The starting design is a 92-residue minibinder whose four helices lie against a largely helical target, a DUF1040 family protein.

Target sequence: MYTDLTWKTLHRVINQTISDMLDEQQTLNVPSLRARLHDMAEKEDDELMVLCYWQASKILTRLPATVTATQLIEAARHAFRTPLDHDLL

Starting binder sequence: SSEEAEEAVKEIKKESESEILAVALVFGLAAALLMSEEGISESDVEFAKSLLQMADELLEAHENLPPEEQKKVYEEELKRFDKAYEKWKKAQ

Folding the sequences together gives this model.
């Protein structure tokens, strides 16, 4: 188990990077997101943040390039249902 | 493939110490993939924005609320996700 602060930082870094790339109208996919995280790591002075950027990049390798948006959205529906949700799709 | 997507979500869920953080990450990744496709529609953009908003609210709840309130936000955001999904699905 690593600390909740480090894990929370990883999630926030990924979501903020995605949001920034959307605002800049950049092509957004796993390779481009990873490339941006690596560039951020190269420019960062804070060793903890450098680790966070590389860890975020490593987490993204869990998502194969062959996964589509629809497939991920459907997987999320199956994995994160509430206990009171009776619509099982 | 659908099997690869399900495996990725299971792995993220397994590695996360908080389900609220796992959901926020998956919503962010889904929004990213949705916006990266060619020929994206207005409904695709609307859904991607909703996913990012829900992810941000989940992260804020995890950071700022006691666990009991975090659970309430988690349940509310999953209901919002289901509603946003149904709207997006109908537009397909």
């Amino acid at each position: 188990m690593y600390t909740d602060l480090t894990w929370k930082t990883l999630h926030r870094v990924i979501n903020q990077t995605i949001s920034d790339m959307l605002d800049e109208q950049q092509t957004l996919n796993v390779p481009s997101l990873r490339a941006r995280l690596h560039d951020m790591a190269e420019k960062e002075d804070d060793e903890l943040m450098v680790l966070c950027y590389w860890q975020a990049s490593k987490i993204l390798t869990r998502l194969p390039a062959t996964v589509t948006a629809t497939q991920l959205i459907e997987a999320a529906r199956h994995a994160f249902r509430t206990p009171l949700d009776h619509d099982l799709l | 493939s659908s099997e690869e997507a399900e495996e990725a979500v299971k792995e993220i869920k397994k590695e996360s110490e908080s389900e609220i953080l796992a959901v926020a990450l998956v919503f962010g990744l889904a929004a990213a993939l949705l916006m990266s496709e060619e020929g994206i529609s207005e409904s695709d953009v609307e859904f991607a924005k909703s996913l990012l908003q829900m992810a941000d609210e989940l992260l804020e709840a995890h950071e700022n609320l006691p666990p009991e309130e975090q659970k309430k936000v988690y349940e509310e955001e999953l209901k919002r996700f289901d509603k946003a999904y149904e709207k997006w699905k109908k537009a397909q």

Binder helix 2 supplies the hydrophobic center of the interface, meeting target Ile18, Leu28, Leu72 and Phe80. Helix 1 runs past target Arg62 and Phe80, while helices 3 and 4 form salt bridges with target Arg12 and Arg77, respectively. All structures and changes in binding described here are computed predictions, with no laboratory measurement behind them.

Trial 1 puts phenylalanine in place of Leu78, a helix 4 residue that rests against target Phe80. The predicted effect is neutral. The ring reaches target Arg77 and Arg81 as well as Phe80, but binder Phe81 loses its contact with target Ala76, so gain and loss may cancel.

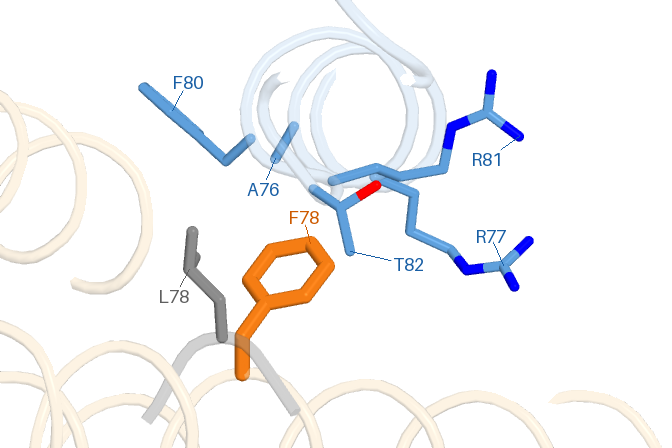
Phenylalanine (new, orange) in place of Leu78 (old, gray), with target Arg77, Phe80 and Arg81 (blue). Dashes in these pictures mark polar contacts in a single prediction; a bond that most other predictions lack is treated as absent in the text.

Trial 2 combines glutamate in place of Lys10, which has no steady target contact from helix 1, with alanine in place of His62, which leans on target Lys8 from helix 3. Predicted stability is about the same. Glu10 grazes target Ala79 and Ala62 hardly reaches target Lys8, suggesting that the histidine contributes little.

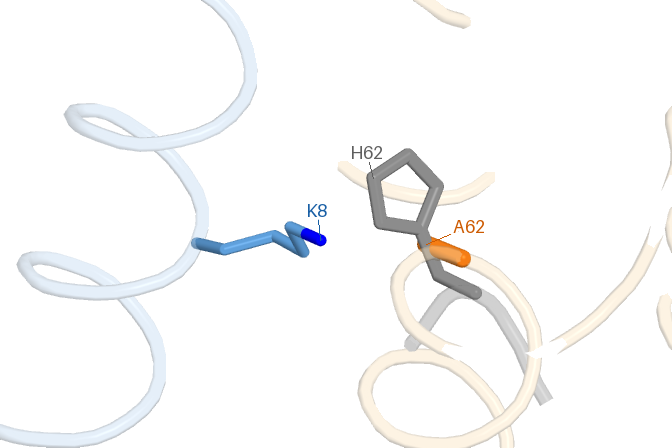
Alanine in place of His62, beside target Lys8.

In trial 3, valine goes in place of Glu6, which touches target Ala75 and hydrogen bonds to target His78. Serine also goes in place of Ala55, which brushes target Asn15. Together they make no clear predicted difference. Val6 keeps the packing without the hydrogen bond, which therefore looks dispensable, and Ser55 only skims target His11 and Asn15.

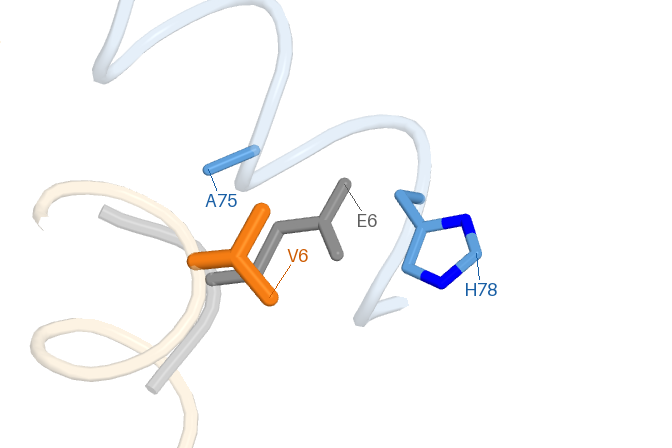
Valine in place of Glu6, with target Ala75 and His78.

Trial 4 tests isoleucine in place of Glu37, a loop residue just reaching target Thr68, Ala69 and Thr70, and aspartate in place of Glu86, which forms a salt bridge with target Arg77. The predicted effect is again neutral. Neither new residue holds a steady contact. The lost bridge may be spare, since binder Asp82 pairs with the same arginine.

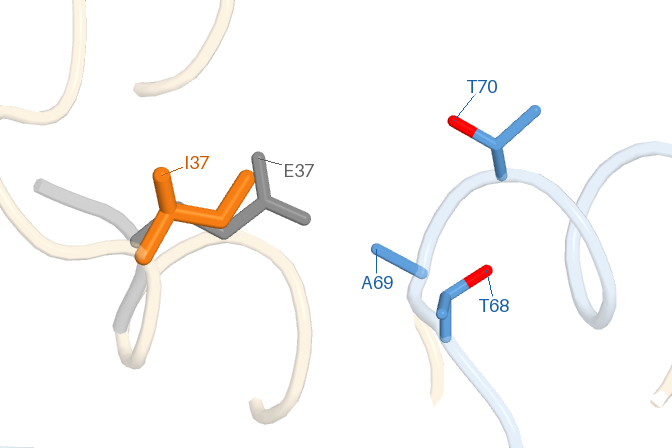
Isoleucine in place of Glu37, near target Thr68, Ala69 and Thr70.

Trial 5 puts tryptophan in place of Tyr85, which lies across target Ile73, Glu74 and Arg77 from helix 4 and hydrogen bonds to that glutamate. The complex is predicted to be about as stable, so the starting design remains the best design so far. Tryptophan gives up Ile73 and the hydrogen bond, and binder Glu86 loses its salt bridge. Perhaps the broader ring compensates.

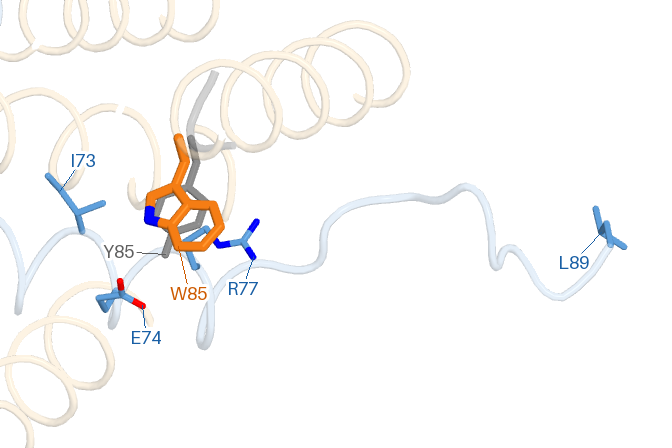
Tryptophan in place of Tyr85, with target Ile73, Glu74 and Arg77.

Trial 6 pairs glycine in place of Ala32, which presses on target Ile18 and Leu28 from helix 2, with aspartate in place of Glu57, a helix 3 residue without a steady target partner. The predicted effect is positive, and both swaps are carried forward.

Gly32 only brushes the target, and Asp57 still has no partner. The wider change is in helix 1: Ser1 and Glu4 lose their hydrogen bonds to the target, while Val9 gains target Ala79 and Ile12 gains target Arg62. Glycine usually costs a helix some stability, but removing a methyl group here may let the binder settle differently. This trial alone cannot separate the two swaps.

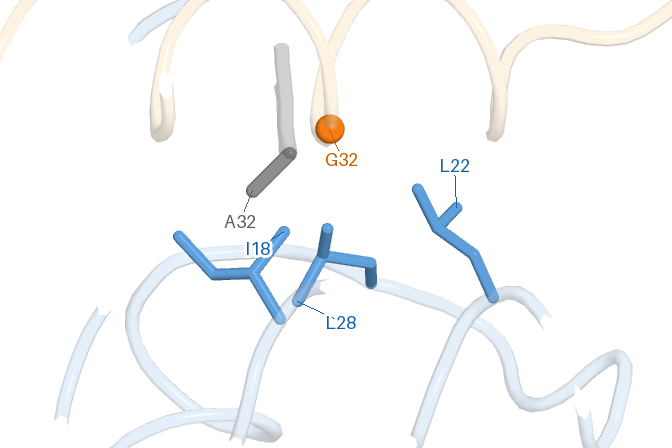
Glycine in place of Ala32, facing target Ile18, Leu22 and Leu28.

Trial 7 brings glutamate in place of Lys10, now grazing target Ala79, and alanine in place of Val23, which meets target Phe80 from helix 2. The pair is predicted to stabilize the complex and joins the best design so far. Both positions keep their contacts, while binder Lys13 gains packing against target Ala79 and binder Leu33 against target Leu28. A smaller residue at 23 may give Phe80 room to nestle in, though Glu10 could also contribute.

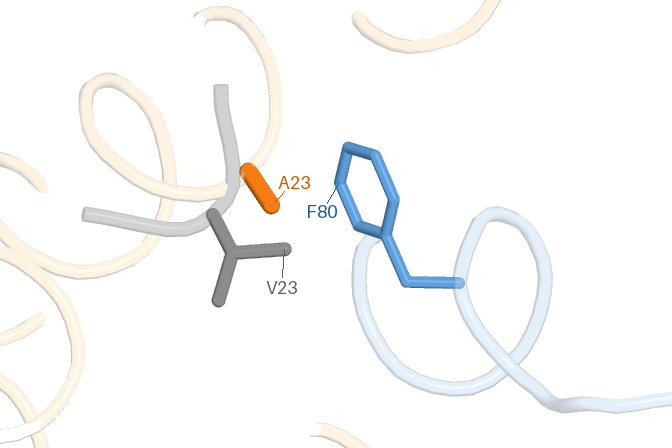
Alanine in place of Val23, beside target Phe80.

Trial 8 puts alanine in place of Leu59, which covers target His11 and Arg12 from helix 3. Little changes in predicted stability. Ala59 keeps only His11, and binder Asp56 loses its salt bridge to target Arg12. New contacts elsewhere, including binder Ser16 with target Trp7, may offset the losses.

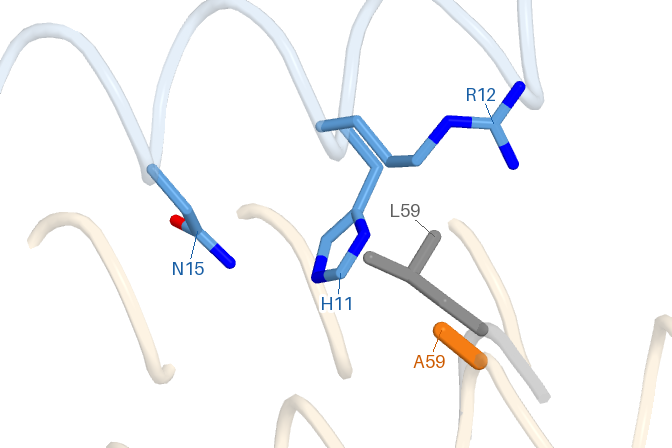
Alanine in place of Leu59, with target His11, Arg12 and Asn15.

Trial 9 tries aspartate in place of Glu63, a helix 3 residue lying against target Lys8. The predicted effect is neutral. The shorter acid forms salt bridges with target Lys8 and Arg12, but such pairs must compete with water, which may explain why they bring no clear gain.

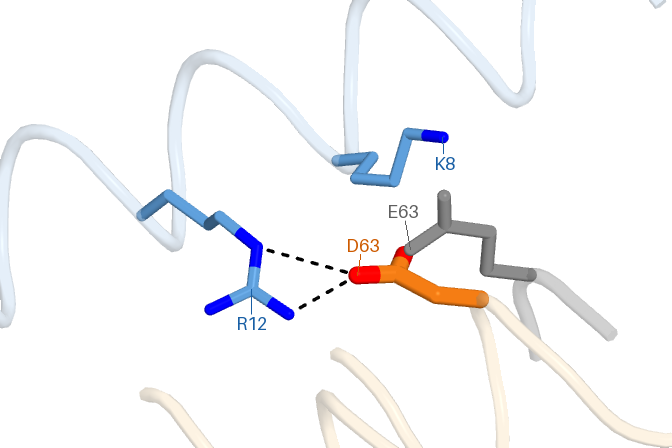
Aspartate in place of Glu63, with target Lys8 and Arg12.

Trial 10 combines isoleucine in place of Leu34, which touches target Ala69 from helix 2, with asparagine in place of Asp82, which bridges to target Arg77 but sits near the like charge of target Asp85. The predicted effect is strongly negative. Ile34 meets target Ile73 instead, and Asn82 holds the arginine with just a hydrogen bond. Helix 1 regains the hydrogen bonds at its tip and loses packing against target Arg62, Leu63 and Ala79. Either the lost charge or isoleucine's branching near the backbone could be responsible.

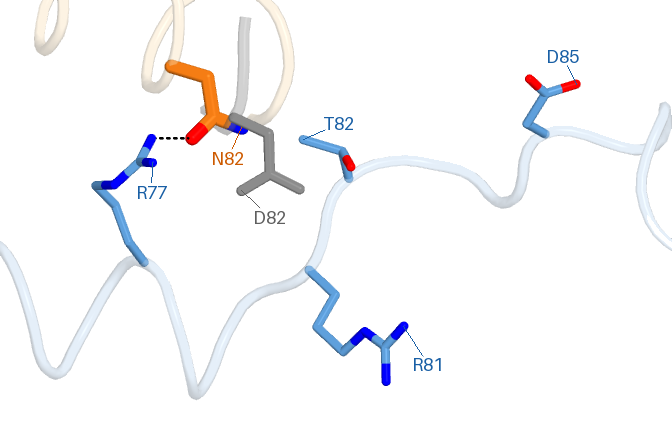
Asparagine in place of Asp82, near target Arg77, Arg81 and Asp85.

Trial 11 puts valine in place of both Ala23, next to target Phe80, and Leu59, over target His11 and Arg12. These swaps are predicted to destabilize the complex greatly. Val23 still meets Phe80, Val59 keeps only His11, and binder Ile12 comes away from target Arg62 and Leu63. Since alanine is tolerated at 59, crowding at 23 is a plausible cause, although valine's poor fit in helices could matter at either site.

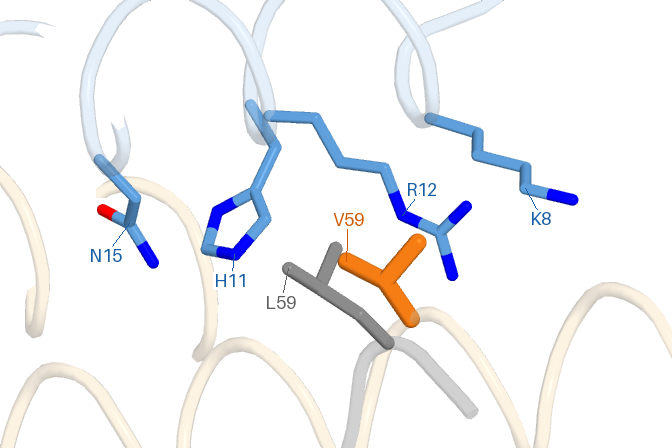
Valine in place of Leu59, with target His11, Arg12 and Asn15.

In trial 12, phenylalanine goes in place of Ala22, another helix 2 neighbor of target Phe80, and methionine in place of Glu63, which touches target Lys8. The predicted effect is negative. Phe22 contacts target Ala79 and Phe80, and Met63 turns to target Arg12. Binder Val9 and Lys13 both lose Phe80, so the added ring may displace helix 1, though the methionine's share is unknown.

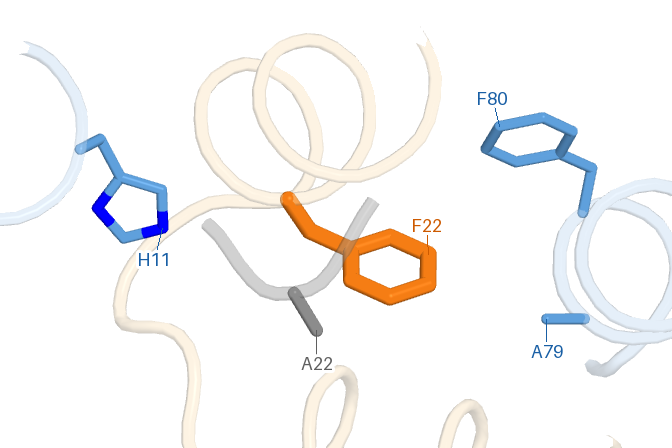
Phenylalanine in place of Ala22, with target His11, Ala79 and Phe80.

Trial 13 makes a single swap, alanine in place of Gly32, which lightly touches target Ile18, Leu22 and Leu28. It is predicted to destabilize the complex severely. The methyl group rests on Ile18 and Leu28 again and the hydrogen bonds at the binder's tip return, but binder Ala8 and Ile12 lose contacts in the patch formed by target Arg62 and Leu63. This isolates the value of glycine at 32. A local contact can apparently cost more than it gives if it changes how the rest of the binder sits.

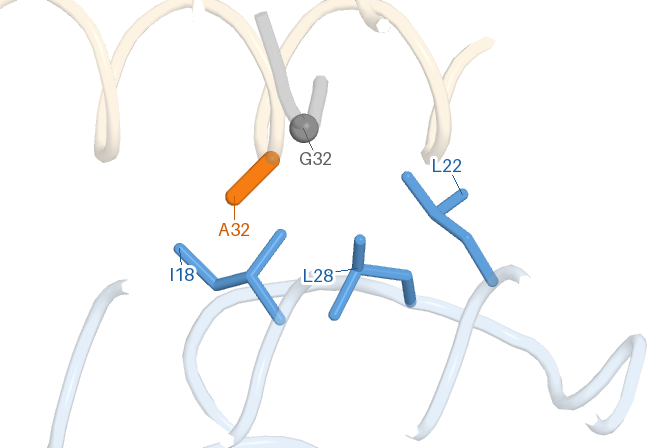
Alanine in place of Gly32, facing target Ile18, Leu22 and Leu28.

Trial 14 puts isoleucine in place of Lys13, a helix 1 residue that lies along target Ala79 and Phe80 and hydrogen bonds to the Ala79 backbone. The predicted effect is positive, making this the best design so far. Ile13 keeps only the Phe80 contact. A compact hydrocarbon probably suits that aromatic ring better than a flexible, charged lysine, even at the price of a hydrogen bond.

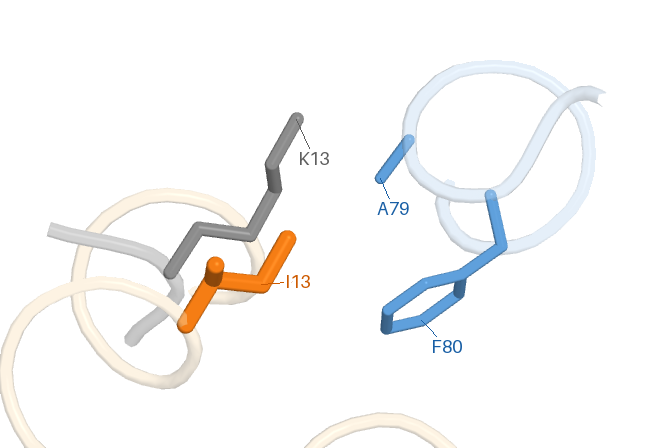
Isoleucine in place of Lys13, beside target Ala79 and Phe80.

Trial 15 tests phenylalanine in place of Ile13 and tyrosine in place of Ala22, both of which contact target Phe80. The combination is predicted to destabilize the complex. Phe13 stays on Phe80, but Tyr22 leaves it and merely skims target Trp7 and His11, while binder Ala8 and Glu11 lose target Arg62. Position 22 may lack room for a ring, as trial 12 also suggests, although neither trial changes it alone.

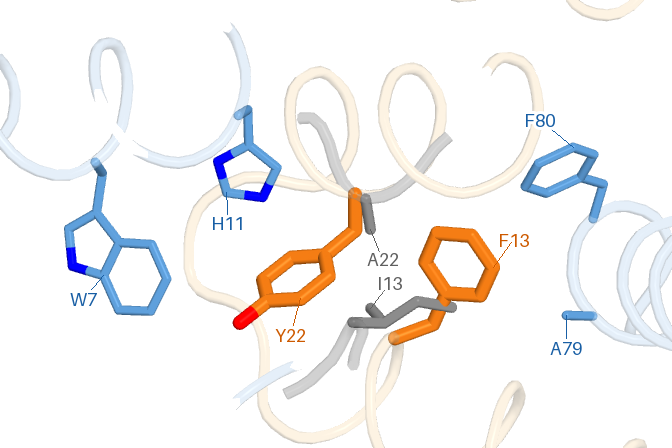
Phenylalanine in place of Ile13 and tyrosine in place of Ala22, with target Trp7, His11, Ala79 and Phe80.

Trial 16 pairs aspartate in place of Glu6, which rests on target Ala75 and His78, with tyrosine in place of Ile12, which sits against target Ile59, Arg62 and Leu63. Predicted stability holds roughly level, and neither swap is kept. Asp6 hydrogen bonds to target His78 and Tyr12 to target His11. Tyr12 misses Leu63, however, and binder Val9 loses target Ala79 and Phe80, so polar gains may simply balance lost packing.

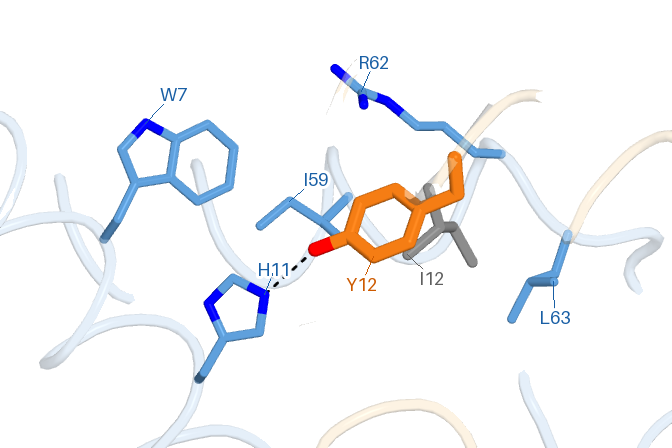
Tyrosine in place of Ile12, with target His11, Ile59, Arg62 and Leu63.

Trial 17 combines alanine in place of Gly32, still brushing target Ile18, Leu22 and Leu28, with methionine in place of Phe47, which meets target Ile73 from helix 3. The predicted effect is strongly negative. Met47 scarcely reaches Ile73, and Ala32 presses on Ile18 and Leu28. Once more the hydrogen bonds at the binder's tip return as Ala8 loses its hold on the target. The resemblance to trial 13 points to the alanine, though the methionine may add to the cost.

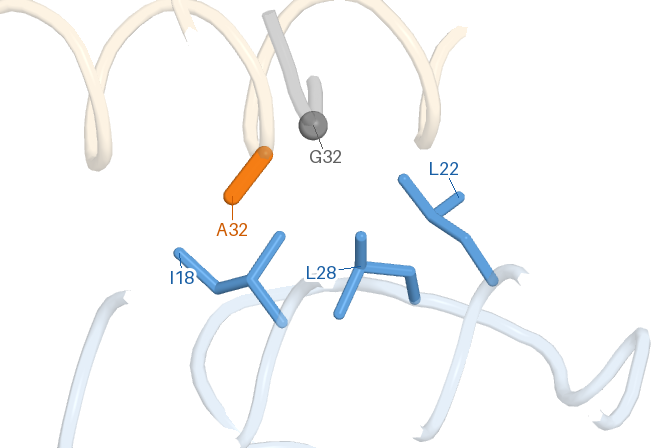
Alanine in place of Gly32, with target Ile18, Leu22 and Leu28.

The best design overall is that of trial 14, predicted to form a far more stable complex than the starting design, with a confidently modelled interface. It carries Glu10, Ile13, Ala23, Gly32 and Asp57.

Final binder sequence: SSEEAEEAVEEIIKESESEILAAALVFGLAAGLLMSEEGISESDVEFAKSLLQMADDLLEAHENLPPEEQKKVYEEELKRFDKAYEKWKKAQ

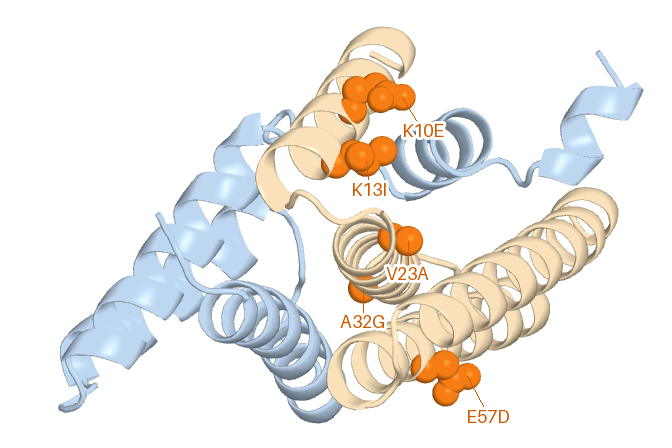
The final complex, with the target pale blue, the binder pale orange and the side chains that differ from the start as orange spheres.

For this target, the predictions favor a hydrophobic helix 2, with binder Leu25, Val26, Leu29 and Leu33 covering target Ile14, Ile18, Leu28 and Leu72, and glycine at 32. Around target Phe80, they favor aliphatic residues at binder positions 9 and 13 and, less certainly, alanines at 22 and 23. Gly32 and Ile13 have the firmest support, because each is tested alone. Packing of binder Ala8 and Ile12 against target Arg62 and Leu63 accompanies better predictions than hydrogen bonding at the tip of helix 1.

On the flanks, the favored design keeps aromatic residues at 47, 85 and 88 against target Ile73, and acidic side chains facing target Arg12 and Arg77, though extra salt bridges bring no clear predicted gain. The predictions argue most directly against alanine at 32. From paired swaps, they also counsel caution with rings at 22, valine at 23, and isoleucine at 34 combined with an uncharged residue at 82.